# Nanobody substitutions at the surface of a Paenibacillus stress protein

The target, a stress protein from Paenibacillus, possibly one domain of it: MYEHLVLLKVKDSFTAEQREETVKKALAFKEEVPGILGISAGVIETENPQHKQGFALALRLTFEDKQACLHYDAHPAHQAFLKEVGPYIEEIIIADYPF

The starting binder, a 123-residue nanobody: QVQLQESGGGLVQAGGSLRLSCTASGRTSYVFVMGWFRQAPGKDREFVAAINYGGTIKDNAGSVKGRFTISRDNAKNTVYLQMNSLKPEDTAVYYCAANSGKLSGDEYYYAYWGQGTQVTVSS

The site spans a helical stretch of the target, from Leu70 to Tyr88, and the strand that follows it. In the binder's CDR1 loop, Arg27 rests on target Leu70, Ser29 hydrogen-bonds to Asp73, and Phe32 lies against Ile89 and Ile92. Tyr53 in CDR2 covers target Gly86, while Gly101 in CDR3 forms a backbone-to-backbone hydrogen bond with Ile92.

All structures and binding changes here come from computer prediction, not laboratory measurement. Each design is compared with the parent sequence, the best so far. Substitutions are always in the binder, and numbering runs sequentially along each chain rather than following an antibody scheme.

## 1. Positions 54 and 101

What would you expect from lysine in place of Gly54 and phenylalanine in place of Gly101? Probably much weaker binding, by the prediction. In the parent, Gly54 of CDR2 grazes target Gly86 and Pro87, and Gly101 bonds to the Ile92 backbone. The design has no reliable placement. Large side chains may crowd these close approaches, but their effects cannot be separated.

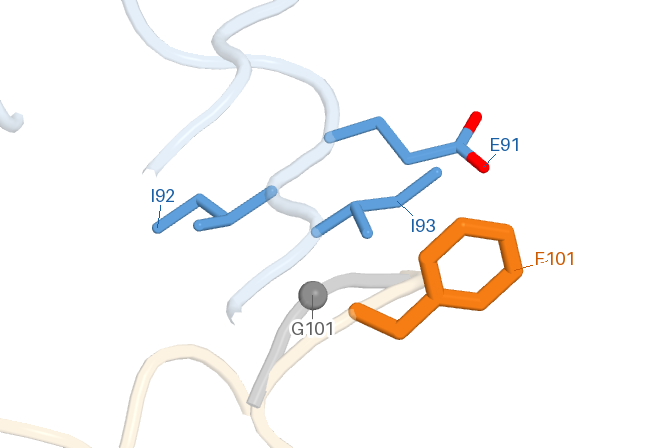
Phenylalanine in place of Gly101, overlaid on the parent's pose near target Glu91, Ile92 and Ile93, with the old side chain gray, the new one orange and target residues blue. Dashes in these pictures mark polar contacts in a single prediction; the text goes by what most predictions agree on, which may be fewer bonds.

## 2. Positions 32 and 54

Should tryptophan in place of both Phe32 and Gly54 count as a gain of binding? No, a large loss is predicted. Phe32's contacts with target Ile89 and Ile92 give way to an uncertain pose. Both substitutions add bulk, especially at the glycine, but neither can be singled out.

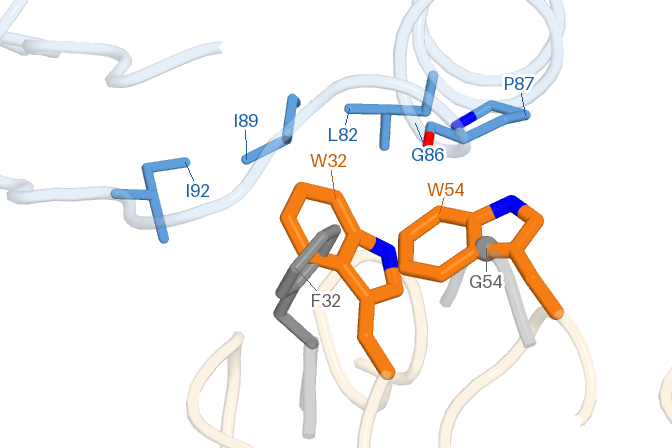
Tryptophan in place of Phe32 and Gly54, near target Leu82, Gly86, Pro87, Ile89 and Ile92.

## 3. Positions 30 and 32

What is the verdict on phenylalanine in place of Tyr30 and serine in place of Phe32? Strongly detrimental, as modelled, with no dependable pose. Tyr30 of CDR1 only brushes target Asp96 and loses just a hydroxyl. Serine seems the likelier cause, since a small polar group cannot cover the target's isoleucines as a ring does.

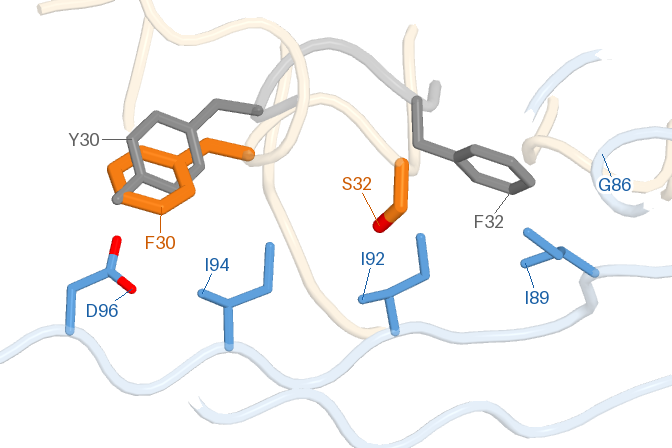
Serine in place of Phe32 and phenylalanine in place of Tyr30, near target Ile89, Ile92 and Asp96.

## 4. Positions 53, 54 and 101

How might binding respond to tryptophan in place of Tyr53, alanine in place of Gly54 and leucine in place of Gly101? It is predicted to weaken, and the pose becomes uncertain. All three enlarge residues that sit against the target, at Gly86, Pro87 or Ile92, so the cause is ambiguous.

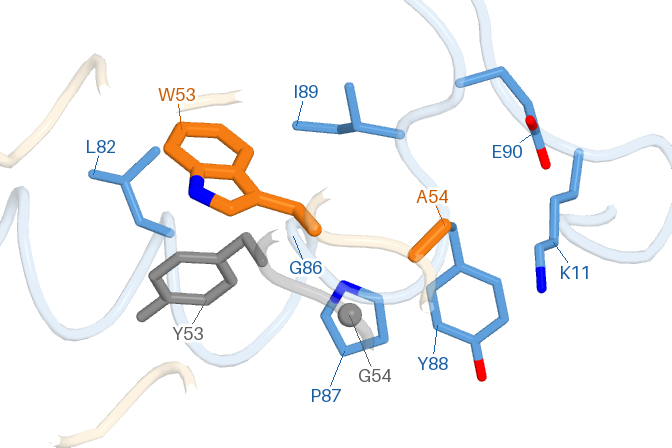
Tryptophan in place of Tyr53 and alanine in place of Gly54, near target Leu82, Gly86 and Pro87.

## 5. Positions 53 and 104

Does the binder gain from tryptophan in place of Tyr53 and threonine in place of Ser104? No, predicted binding is about the same, and the parent stays. Tryptophan covers target Gly86 as tyrosine does, and neither residue at CDR3 position 104 makes lasting contact. This suggests that design 4 suffers from one or both glycine substitutions.

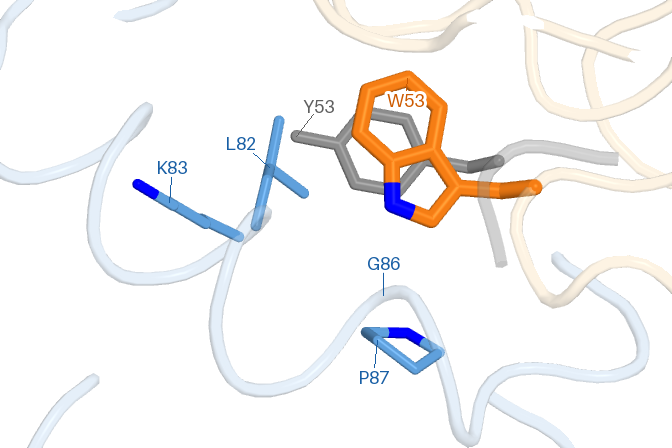
Tryptophan in place of Tyr53, near target Leu82, Lys83, Gly86 and Pro87.

## 6. Positions 28, 32 and 101

What is the verdict on leucine in place of Thr28, tryptophan in place of Phe32 and glutamate in place of Gly101? The prediction is sharply worse, with no settled pose. In the parent, Thr28 of CDR1 just reaches target Gln79. Glutamate brings bulk and negative charge near target Glu91, a plausible but unproven problem.

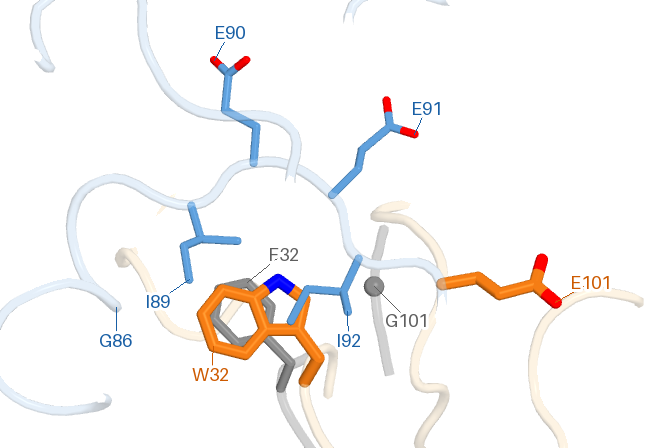
Tryptophan in place of Phe32 and glutamate in place of Gly101, near target Ile89, Glu91 and Ile92.

## 7. Positions 30, 32 and 102

What would you expect from lysine in place of Tyr30, proline in place of Phe32 and arginine in place of Lys102? Binding is computed to fall steeply, and the binder cannot be placed reliably. Arginine preserves the CDR3 charge beside target Glu91, and lysine should suit Asp96. Proline is the stronger suspect, because it removes the ring from the target's isoleucines and constrains the backbone.

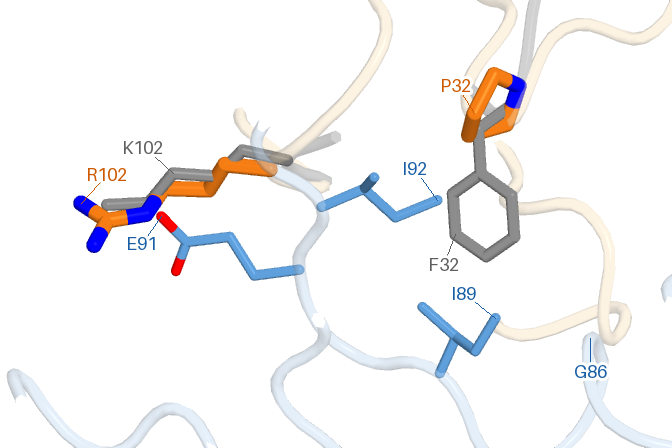
Arginine in place of Lys102 and proline in place of Phe32, overlaid on the parent's pose near target Ile89, Glu91 and Ile92.

## 8. Positions 30 and 109

Should arginine in place of Tyr30 and aspartate in place of Tyr109 count as a gain of binding? Yes, a gain is predicted, and this becomes the parent sequence. Where tyrosine brushes target Asp96, the long, positive arginine forms a salt bridge. Binder Phe32 also reaches target Glu90. CDR3 position 109 makes no lasting contact either way, so arginine is the likelier contributor, though it is not tested alone.

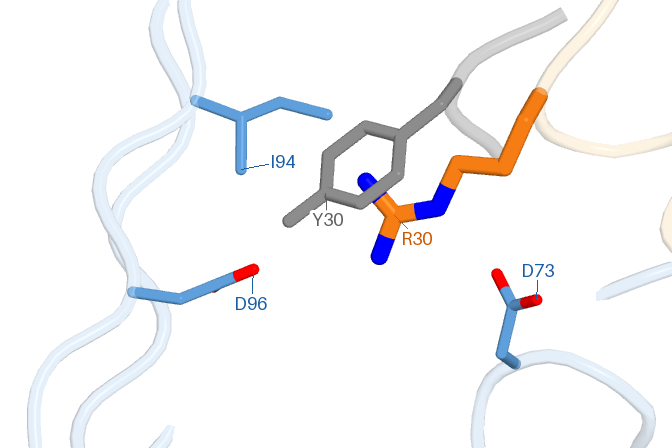
Arginine in place of Tyr30, near target Asp73, Ile94 and Asp96.

## 9. Positions 27, 29 and 32

What is the verdict on glutamate in place of Arg27, arginine in place of Ser29 and leucine in place of Phe32? Heavily detrimental in the model, with no trustworthy pose. In this parent, Arg27 forms a salt bridge with target Asp73, and Ser29 hydrogen-bonds to it. Glutamate could repel that acid, arginine could crowd it, and leucine offers less surface to the target's isoleucines.

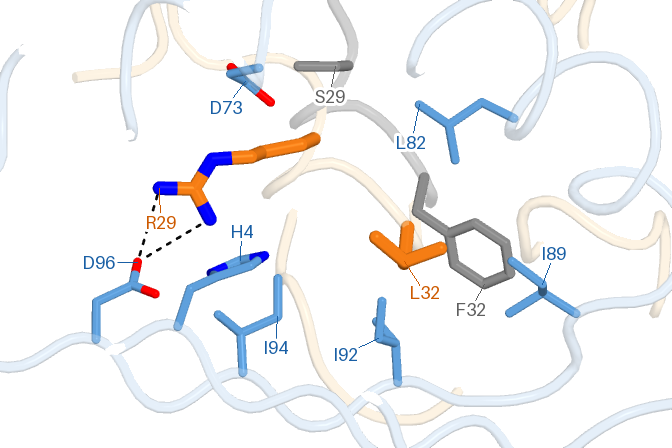
Arginine in place of Ser29 and leucine in place of Phe32, near target Asp73, Ile89 and Ile92.

## 10. Positions 29, 53 and 102

How might binding respond to aspartate in place of Ser29, glutamine in place of Tyr53 and proline in place of Lys102? It is expected to weaken greatly, and no convincing pose emerges. Aspartate sets like charge beside target Asp73, glutamine takes the ring off Gly86 and Pro87, and proline removes the lysine lying against Glu91. Any of these could contribute.

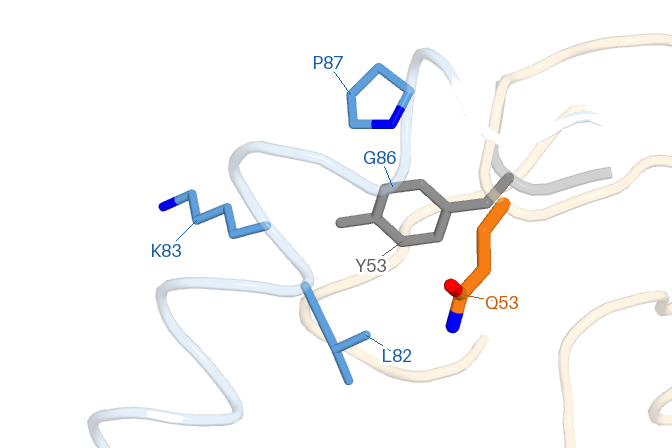
Glutamine in place of Tyr53, near target Leu82, Lys83, Gly86 and Pro87.

## 11. Positions 30 and 102

Does the binder gain from asparagine in place of Arg30 and histidine in place of Lys102? No, it loses predicted binding. The short, neutral asparagine gives up the salt bridge to target Asp96, and binder Arg27 also lets go of Asp73. Histidine still rests on target Glu91, so the lost charge pairs are the more apparent explanation.

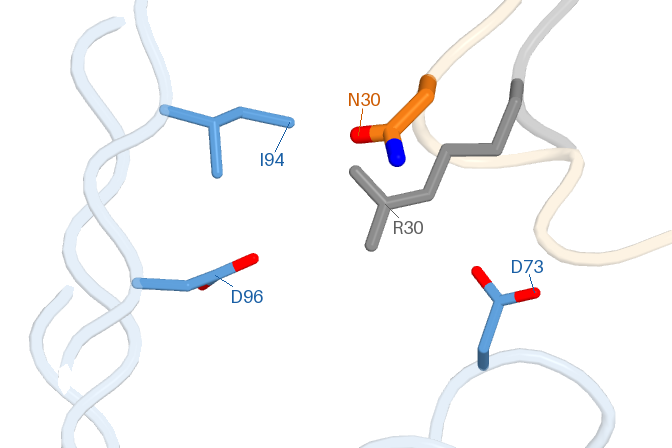
Asparagine in place of Arg30, near target Asp73, Ile94 and Asp96.

## 12. Positions 54, 56 and 100

What is the verdict on glutamate in place of Gly54, valine in place of Thr56 and threonine in place of Ser100? Computed binding is far poorer and the pose uncertain. In the parent, Gly54's backbone bonds to target Lys11, Thr56 of CDR2 bonds to Glu90, and Ser100 of CDR3 skims Ile92. Valine lacks the hydroxyl for Thr56's bond, and glutamate may clash with or repel target Glu90.

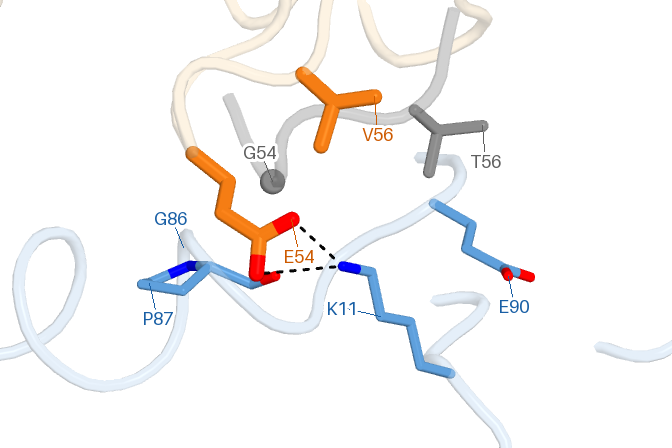
Glutamate in place of Gly54 and valine in place of Thr56, near target Lys11, Pro87 and Glu90.

## 13. Positions 27, 30 and 32

What would you expect from histidine in place of Arg27, tyrosine in place of Arg30 and leucine in place of Phe32? Weaker binding is predicted. Histidine rests on target Leu70, and tyrosine bonds to His4 while lying against His78 and Ile94, but the salt bridges to Asp73 and Asp96 disappear. Leucine keeps only target Ile92, and binder Gly101 loses its backbone bond. The new contacts apparently do not cover these losses.

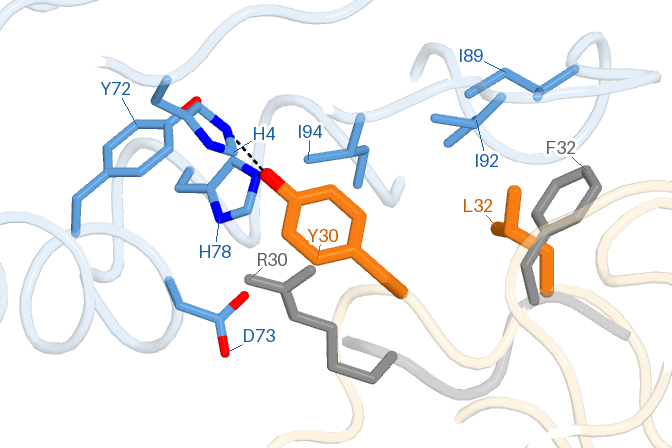
Tyrosine in place of Arg30 and leucine in place of Phe32, near target His4, His78, Ile92 and Ile94.

## 14. Positions 27, 29 and 54

Should glycine in place of Arg27, valine in place of Ser29 and serine in place of Gly54 count as a gain of binding? Yes, the model favors it, and it becomes the parent sequence. Positions 27 and 29 release target Asp73, with valine settling against His78. Serine keeps the backbone bond to target Lys11, touches Pro87, and adds hydrogen bonds to Glu90 and the Ile89 backbone.

A small hydroxyl seems to suit this polar niche, although the credit cannot be divided. The predicted gain comes despite binder Arg30 leaving target Asp96 and Phe32 leaving Glu90.

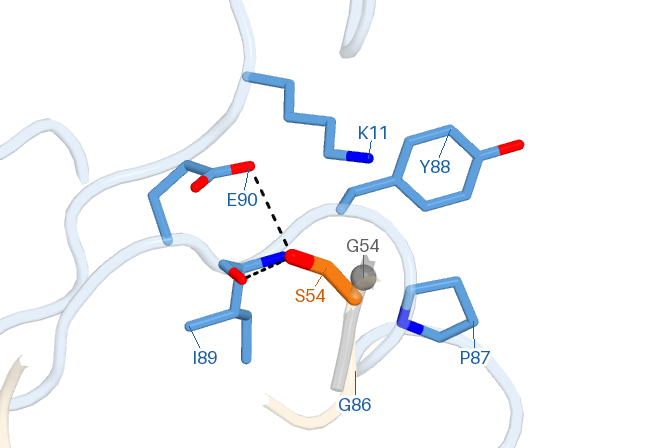
Serine in place of Gly54, near target Lys11, Pro87, Ile89 and Glu90.

## 15. Positions 29, 52 and 53

What is the verdict on lysine in place of Val29, aspartate in place of Asn52 and alanine in place of Tyr53? Severely detrimental by prediction, leaving no reliable pose. Lysine puts a long, charged chain where valine meets target His78. Aspartate lacks the amide with which Asn52, in CDR2, may bond to the target's Glu90 backbone. Alanine removes the ring covering target Leu82, Gly86 and Pro87. Each is a plausible cost.

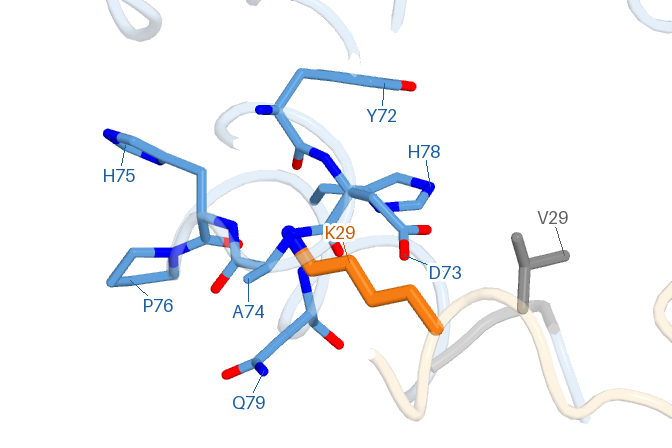
Lysine in place of Val29, overlaid on the parent's pose near target Asp73, His78 and Gln79.

## 16. Positions 32 and 103

How might binding respond to tryptophan in place of Phe32 and valine in place of Leu103? It is predicted to strengthen, and both substitutions are kept. Tryptophan retains target Ile89 and Ile92, extends to Leu82 and Gly86, and hydrogen-bonds to the Ile89 backbone, presumably through its ring NH. Meanwhile binder Tyr53 leaves target Leu82, and Gly101 loses its bond to Ile92.

CDR3 position 103 has no lasting contact before or after, so tryptophan probably drives the gain. Its poor showing in designs 2 and 6 may reflect the accompanying substitutions or the different parent.

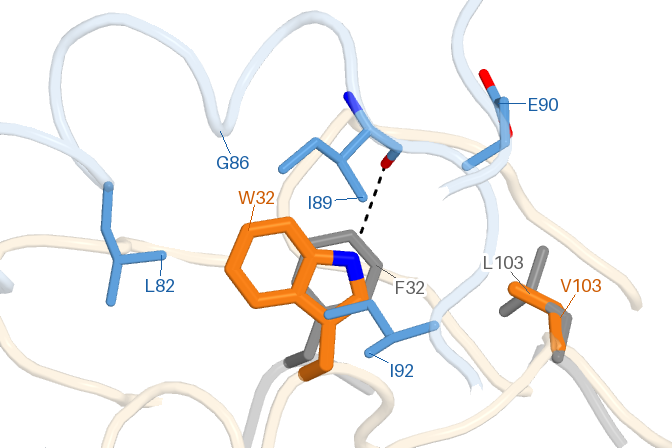
Tryptophan in place of Phe32 and valine in place of Leu103, with target Leu82, Gly86, Ile89 and Ile92.

## What the target asks of a binder

The best sequence is design 16: QVQLQESGGGLVQAGGSLRLSCTASGGTVRVWVMGWFRQAPGKDREFVAAINYSGTIKDNAGSVKGRFTISRDNAKNTVYLQMNSLKPEDTAVYYCAANSGKVSGDEYDYAYWGQGTQVTVSS

It carries Gly27, Val29, Arg30, Trp32, Ser54, Val103 and Asp109. Its predicted binding is far better than the starting binder's, though the modelled interface is only moderately confident.

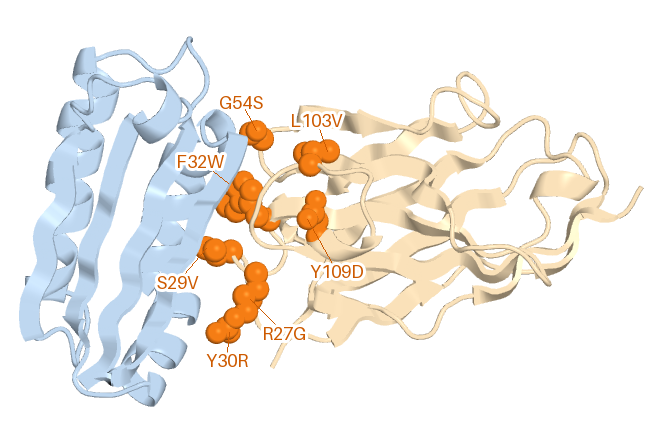
The final complex, with the target pale blue, the binder pale orange and side chains that differ from the start as orange spheres.

The predictions favor a large aromatic at binder position 32, over target Leu82, Ile89 and Ile92, and another at 53, over Gly86 and Pro87. In CDR1, Thr28 bonds to target Gln79 and joins the compact Val29 against Leu82. Arginine suits position 30, where it finally pairs with target Asp73 rather than Asp96.

In CDR2, small polar side chains are favored: Asn52 bonds to the target's Glu90 backbone, Ser54 to Lys11 and the Ile89 backbone, and Thr56 to Glu90. In CDR3, Lys102 lies against target Glu91.

The predictions argue against removing the ring at 32 or 53, putting charge at 29, putting large side chains at 54, or replacing Gly101. These cautions remain inferences, since each such substitution is tested alongside others.